Interviewer: The target is a bacterial BrnT family toxin: MLIERLIWDTWNRDHIAQHDVTPEEVEQVISNEYVFFPSYKGRVVVIGLTDTGRALHITLATHGVETYYVVTARVADRKERAYYQKYKDEQQEVSV

The starting binder is a nanobody, numbered sequentially along its chain: QVQLVESGGGLVQAGGSLRLSCAASGSISKPILMGWYRQAPGKQREVVATSSRGGRTNYADSVKGRFTISRDNDKNTVDLQMNNLKPEDTADYYCRAYAEDSSGQYRSYWGQGTQVTVSS

This is the structural model for those sequences.
Amino acid sequence: MLIERLIWDTWNRDHIAQHDVTPEEVEQVISNEYVFFPSYKGRVVVIGLTDTGRALHITLATHGVETYYVVTARVADRKERAYYQKYKDEQQEVSV
Amino acid sequence: QVQLVESGGGLVQAGGSLRLSCAASGSISKPILMGWYRQAPGKQREVVATSSRGGRTNYADSVKGRFTISRDNDKNTVDLQMNNLKPEDTADYYCRAYAEDSSGQYRSYWGQGTQVTVSS
Repeated sequence: MLIERLIWDTWNRDHIAQHDVTPEEVEQVISNEYVFFPSYKGRVVVIGLTDTGRALHITLATHGVETYYVVTARVADRKERAYYQKYKDEQQEVSV
Repeated sequence: QVQLVESGGGLVQAGGSLRLSCAASGSISKPILMGWYRQAPGKQREVVATSSRGGRTNYADSVKGRFTISRDNDKNTVDLQMNNLKPEDTADYYCRAYAEDSSGQYRSYWGQGTQVTVSS
């Protein structure tokens, strides 16, 4: 999955701030290695790490070709972090 | 207005080395990501190497161990040291900077490209 652009507005910036997440942290996750999967109502979930190693769970809505609106973002829970780690292990297994 | 200027491309024999350089001109916030991408004729553009503002690097499998990305956050420059070049490395190489603009939106800025040709 390729994400070329995230759409930000005042609403979603304020919304994720309630979860102590900044737009920069979301952009860091998207700019690094992440896992993704489809979610309810055609949304996409992304799980990945910020530059400081903070694991985020990000919900995106399609907004055009390779363009997504940030619906919400929060710290990933233990199960979600485990899913991210499984993906990384599978990538290393393929590379070996 | 932001411009990315690549340099260092050229013709080199297989096994040789080249160093690509990219400098951002104009007013640009510290990019979250800077990197090098390449496109060979008839193929899609692919990532070669990236460097985050925090120093995290990522490489395409085909270049690991041969290419080294380095970044200067103060100068907004990114270099790619390419060693042990192979004919399959022949492509147009593009610099990318991903940064927040004055409106609070994040944008990709692309260079015009520099050709690398590796002869056997």

Where does it sit?

Designer: Against a helical stretch bearing the target's Glu24, Glu27 and Ser31, reaching also to its Trp8, Arg13 and Asp51. All three CDR loops take part. The structures and outcomes here are computed predictions, not measurements. Each variant is compared with the parent, the best design so far.

Interviewer: Take R53E/R56I in CDR2. Arg53 forms a salt bridge with the target's Glu24, while Arg56 grazes its Asn32, Leu49 and Thr50. Does this favour binding or disfavour it?

Designer: The prediction disfavours it. No reliable pose emerges. Placing a glutamate opposite the target's Glu24 could turn attraction into repulsion.

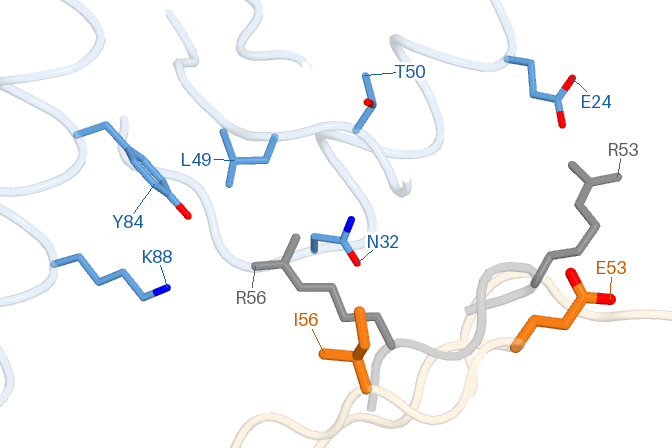
R53E/R56I near the target's Glu24, Asn32, Leu49 and Thr50, with old side chains gray, new ones orange and target residues blue. Each close-up shows one of several predicted models, with close polar atoms joined by dashes; only those that persist from model to model count as bonds in the text.

Interviewer: Is S52Y/Y98N expected to increase affinity? Ser52 brushes the target's Asn32 and Asp51; Tyr98, in CDR3, lies against its Glu27 and hydrogen-bonds to it.

Designer: No, a decrease is expected, and the placement is uncertain. Tyrosine may crowd position 52, or asparagine may fall short at 98.

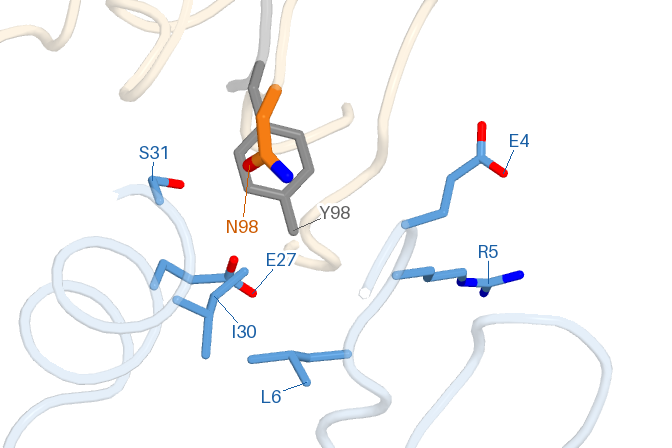
Y98N beside the target's Glu27 and Ile30.

Interviewer: Imagine the parent with only Y98L/Y106R, replacing two CDR3 tyrosines that rest on the target's Glu27. How would affinity compare?

Designer: Lower, by prediction, with no settled pose. Arginine suits an acidic patch in principle, but the flat rings may matter more than charge.

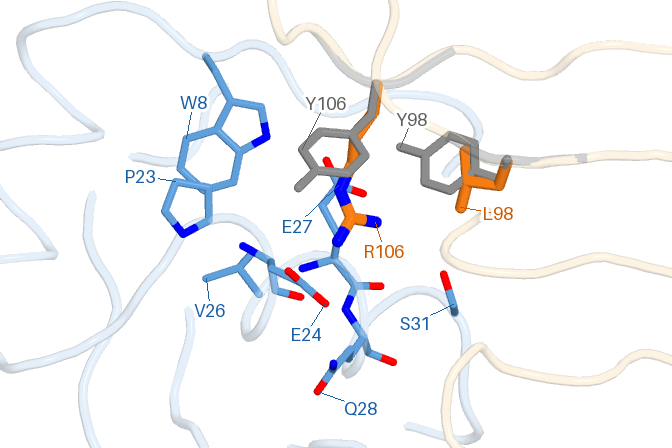
Y98L/Y106R, laid onto the parent's pose, near the target's Glu24 and Glu27.

Interviewer: Is the interaction likely to be reinforced by E100D/Y106F? In CDR3, Glu100 pairs with the target's Arg13, and Tyr106 leans on its Glu27.

Designer: No, likely undermined. Both edits are conservative, yet the model cannot place the binder confidently. The lost tyrosine hydroxyl is one possible cause.

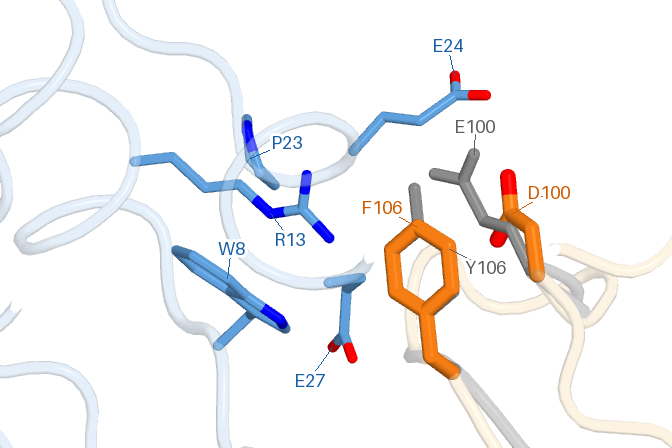
E100D/Y106F near the target's Arg13, Glu24 and Glu27.

Interviewer: Does Y106K/S108H favour binding? Besides Tyr106 on the target's Glu27, it changes Ser108, a CDR3 residue with no steady contact.

Designer: The prediction strongly disfavours it and offers no dependable pose. A flexible lysine may substitute poorly for the ring, though the histidine could share the blame.

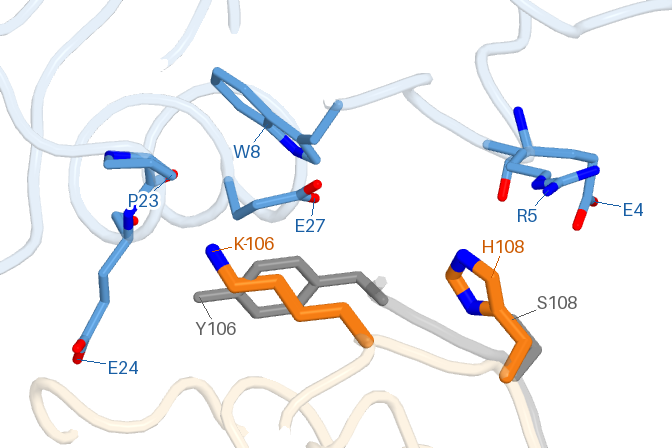
Y106K/S108H, laid onto the parent's pose, near the target's Glu4 and Glu27.

Interviewer: Is E100V expected to increase affinity? It replaces the salt-bridge partner of the target's Arg13.

Designer: Yes, a large increase is expected, and this becomes the parent. Val100 itself makes no lasting contact. Elsewhere, the binder's Ile32 gains packing on the target's Ser31, Tyr98 on its Ile30, and Arg96 bonds to its Ile3 backbone. Hydrogen bonds from the binder's Gly54 and Gln105, to Asp51 and Trp8, disappear. Perhaps releasing the salt bridge lets the binder settle more comfortably.

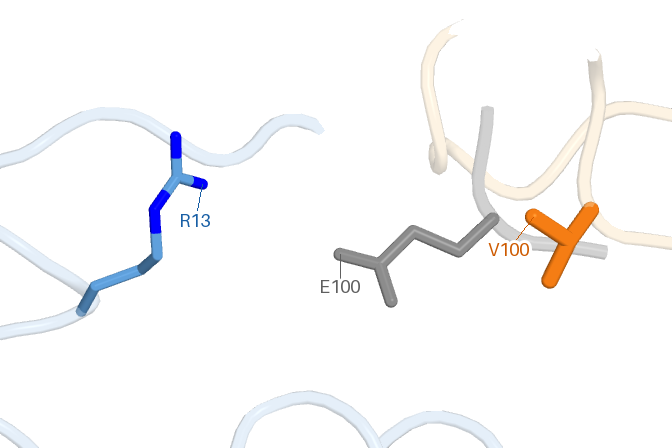
E100V with the target's Arg13.

Interviewer: Imagine adding S52P/R53S. Ser52 now hydrogen-bonds to the target's Asn32, and Arg53 still pairs with its Glu24. How would affinity compare?

Designer: Higher in the model, so both edits carry forward. Pro52 packs against the target's Asn32, while Ser53 has no steady partner. Proline may stiffen CDR2 usefully, but the credit cannot be divided.

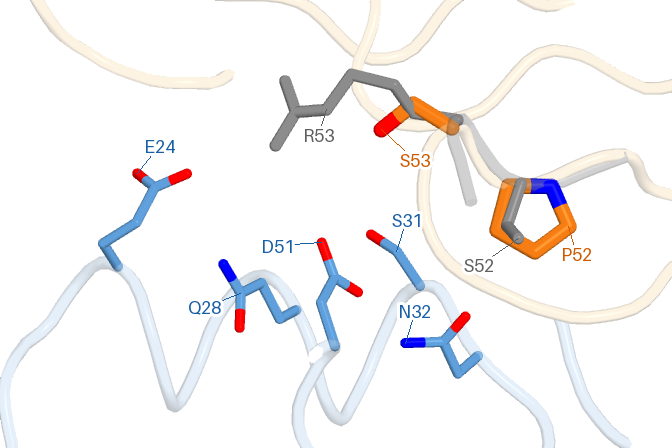
S52P/R53S near the target's Glu24 and Asn32.

Interviewer: Is Y98Q likely to reinforce the interaction? Tyr98 now packs against the target's Arg5, Glu27 and Ile30, and bonds to Glu27.

Designer: No, it is likely to undermine it severely. Gln98 retains the hydrogen bond, but the packing vanishes and the binder sits differently. That suggests the ring's broad surface is important.

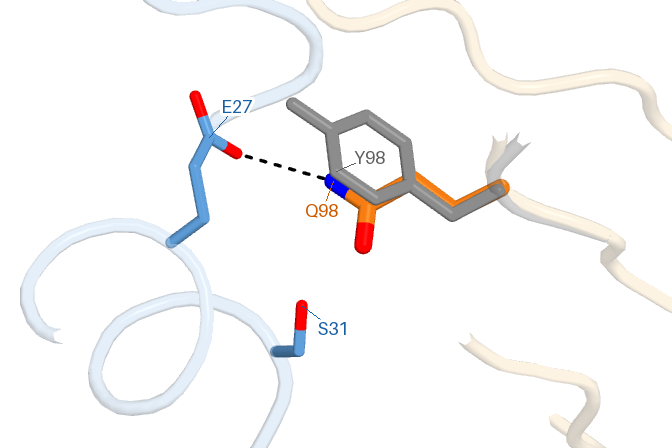
Y98Q with the target's Glu27 and Ser31, the parent laid onto the new pose.

Interviewer: Does P52Y/R56I favour binding? Pro52 rests on the target's Asn32; Arg56 now forms a salt bridge with its Glu33, though near its like-charged Lys88.

Designer: It is heavily disfavoured in the model, which finds no convincing pose. Tyrosine may be too bulky here, and isoleucine cannot replace arginine's polar bonding.

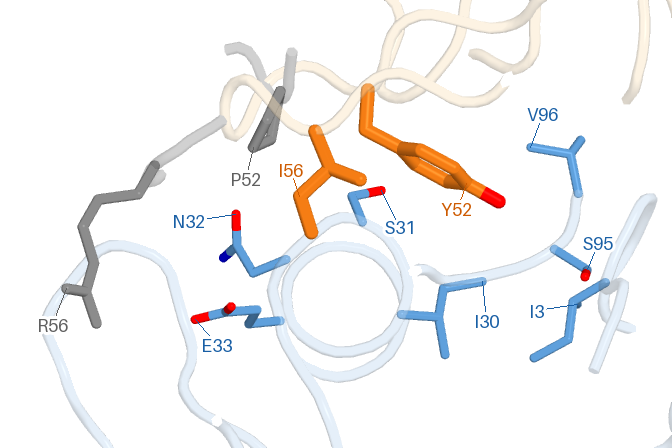
P52Y/R56I near the target's Asn32 and Glu33.

Interviewer: Is Y59Q/Y106W expected to raise affinity? Tyr59, in CDR2, skims the target's Gln92. Tyr106 covers its Glu24 and Glu27, now bonding to Glu24.

Designer: No, a steep fall is expected, with the pose unresolved. Tryptophan is larger and lacks the hydroxyl, so aromaticity alone may not suffice, though the two edits are confounded.

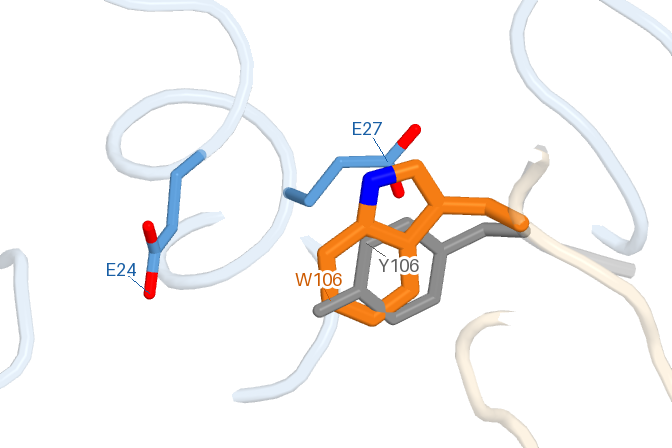
Y106W beside the target's Glu24 and Glu27.

Interviewer: Imagine R96N/S108H in CDR3. Arg96 bonds to the target's Ile3 backbone, and Ser108 now nestles against its Glu4, bonding to backbone and side chain. How would affinity compare?

Designer: Much lower, as predicted. The binder shifts: Asn96 has no steady contact, and His108 meets the target's Val96 instead. The binder's Ser53 gains a bond to Asp51, but its Ile32 and Leu33 leave the target's Ser31, and its Tyr37 leaves Leu2. The original pair probably anchors the target's N-terminal stretch.

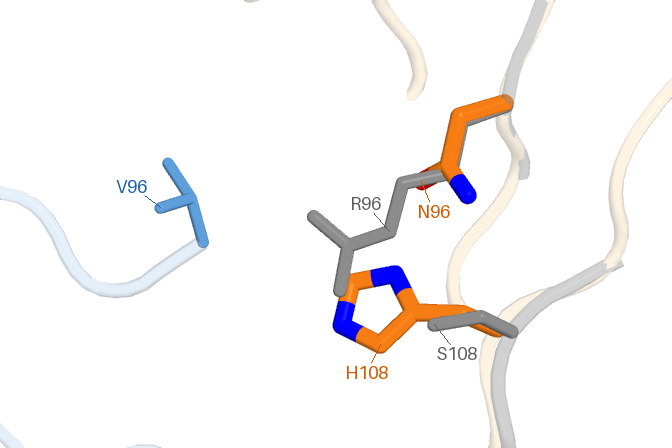
R96N/S108H with the target's Val96, the parent laid onto the new pose.

Interviewer: Is Y98N alone likely to reinforce things, given Tyr98's hold on the target's Arg5, Glu27 and Ile30?

Designer: No, it likely weakens them greatly, leaving no trustworthy pose. Asparagine is shorter than glutamine and presumably cannot cover the same ground as the ring either.

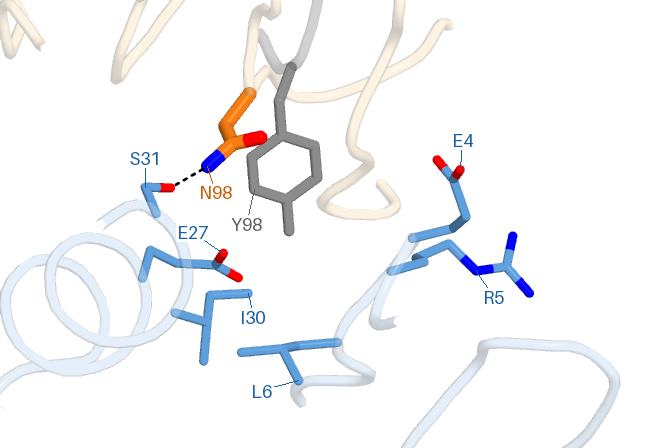
Y98N near the target's Arg5, Glu27 and Ile30.

Interviewer: Does T50Y/R56Q in CDR2 favour binding? Thr50 touches the target's Val96, and Arg56 pairs with its Glu33.

Designer: The prediction is strongly against it. Tyr50 lies on the target's Asn32, Gln56 finds no stable partner, and the binder's Pro52 replaces its Leu33 against Ser31. The new packing apparently cannot offset the lost contacts.

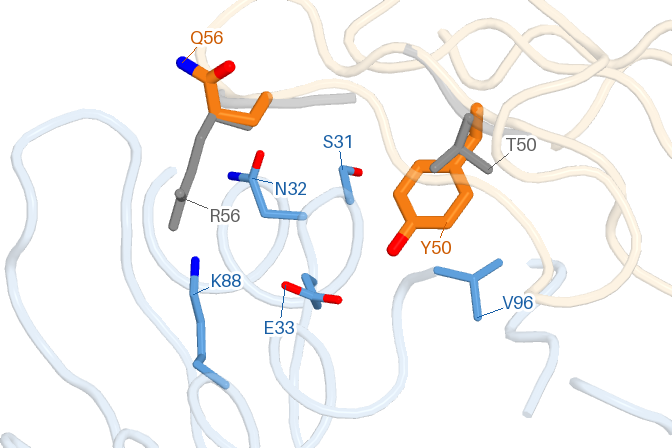
T50Y/R56Q near the target's Asn32, Glu33 and Val96.

Interviewer: Is N58D/R96E expected to increase affinity? Asn58, in CDR2, sits against the target's Glu33, and Arg96 holds its Ile3 backbone.

Designer: No, a large decrease is expected, without a clear pose. Both edits add negative charge facing an acidic surface, and glutamate cannot donate arginine's hydrogen bond.

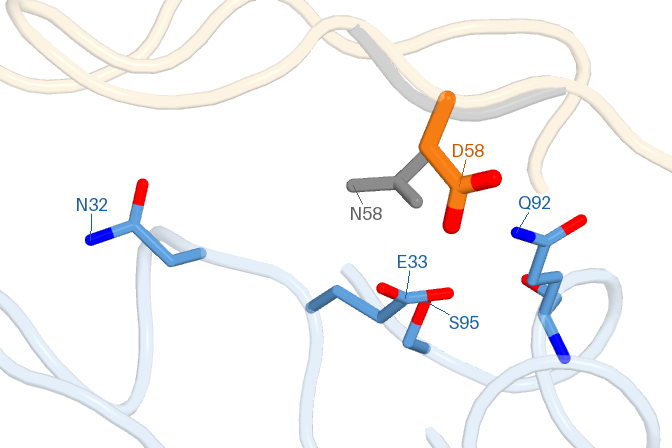
N58D, laid onto the parent's pose, near the target's Asn32 and Glu33.

Interviewer: Imagine R96I/Y98F, changing the residues that bond to the target's Ile3 backbone and Glu27. How would affinity compare?

Designer: Predicted affinity is far lower, and the docking is uncertain. The ring survives, but neither new side chain can hydrogen-bond, which may explain it.

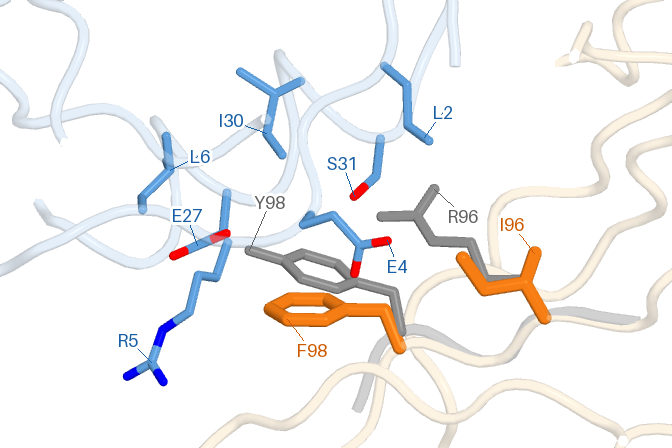
R96I/Y98F, laid onto the parent's pose, near the target's Glu4, Glu27 and Ile30.

Interviewer: Is I32L/G54S likely to reinforce the interaction? Ile32, in CDR1, contacts the target's Glu27, Gln28 and Ser31; Gly54, in CDR2, only grazes its Asn32 and Asp51.

Designer: Yes, likely reinforced, making this the parent. The pose shifts, and Leu32 keeps the target's Glu27 and Gln28, although both it and the binder's Leu33 lose Ser31. Ser54 bonds to the target's Asn32 and packs on its Asp51. Ser53 also bonds to that Asp51, and Arg56 to the target's Asn32 and Thr50 backbone. This polar network plausibly explains the gain, though neither edit is isolated.

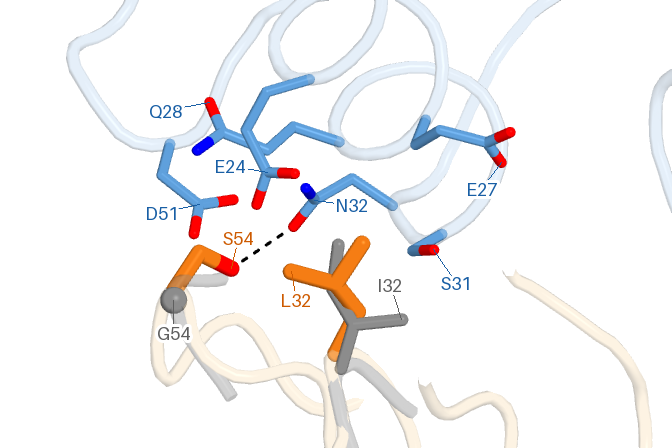
I32L/G54S near the target's Glu27, Gln28, Asn32 and Asp51.

Interviewer: Does R56K/N58D favour binding? Arg56 makes those two bonds, and Asn58 still lies against the target's Glu33.

Designer: It is predicted to disfavour it. Lys56 merely brushes the target's Leu49, and Asp58 brings a like charge close to its Glu33. Lysine keeps the positive charge but seemingly cannot reproduce arginine's branched hydrogen bonding.

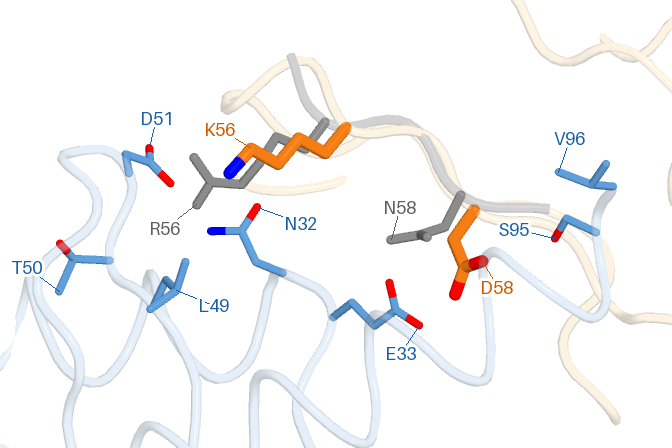
R56K/N58D near the target's Asn32, Glu33, Leu49 and Thr50.

Interviewer: Which design comes out best?

Designer: The one carrying I32L/S52P/R53S/G54S/E100V, with a confidently modelled interface and a far better predicted result than the start: QVQLVESGGGLVQAGGSLRLSCAASGSISKPLLMGWYRQAPGKQREVVATSPSSGRTNYADSVKGRFTISRDNDKNTVDLQMNNLKPEDTADYYCRAYAVDSSGQYRSYWGQGTQVTVSS

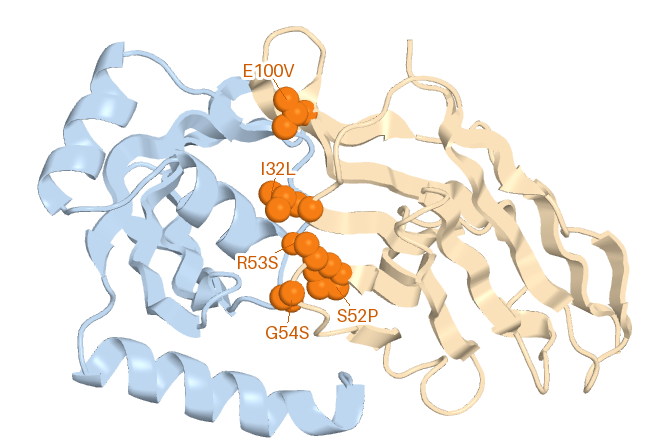
The final complex, target pale blue and binder pale orange, with side chains that differ from the start as orange spheres.

Interviewer: What does this target want from a binder?

Designer: The predictions favour tyrosines at 98 and 106, offering rings and hydroxyls to the target's Glu24, Glu27 and Ile30, with Leu32 packing nearby. They favour Arg96 and a small, polar Ser108 against its Ile3 and Glu4, supported by framework Trp110. In CDR2, they favour Pro52, serines at 53 and 54, and Arg56 around the target's Asn32, Thr50 and Asp51, with neutral Asn58 beside its Glu33. Framework Asp61 and Lys64 meet the target's C-terminal end.

Valine is preferred to glutamate at 100, even at the cost of a salt bridge. Avoid replacing Tyr98 and, more tentatively, Tyr106, Arg56 or Arg96. Be wary of bulky rings at 50, 52 or 108 and acids at 53, 58 or 96, though that evidence comes entirely from paired edits.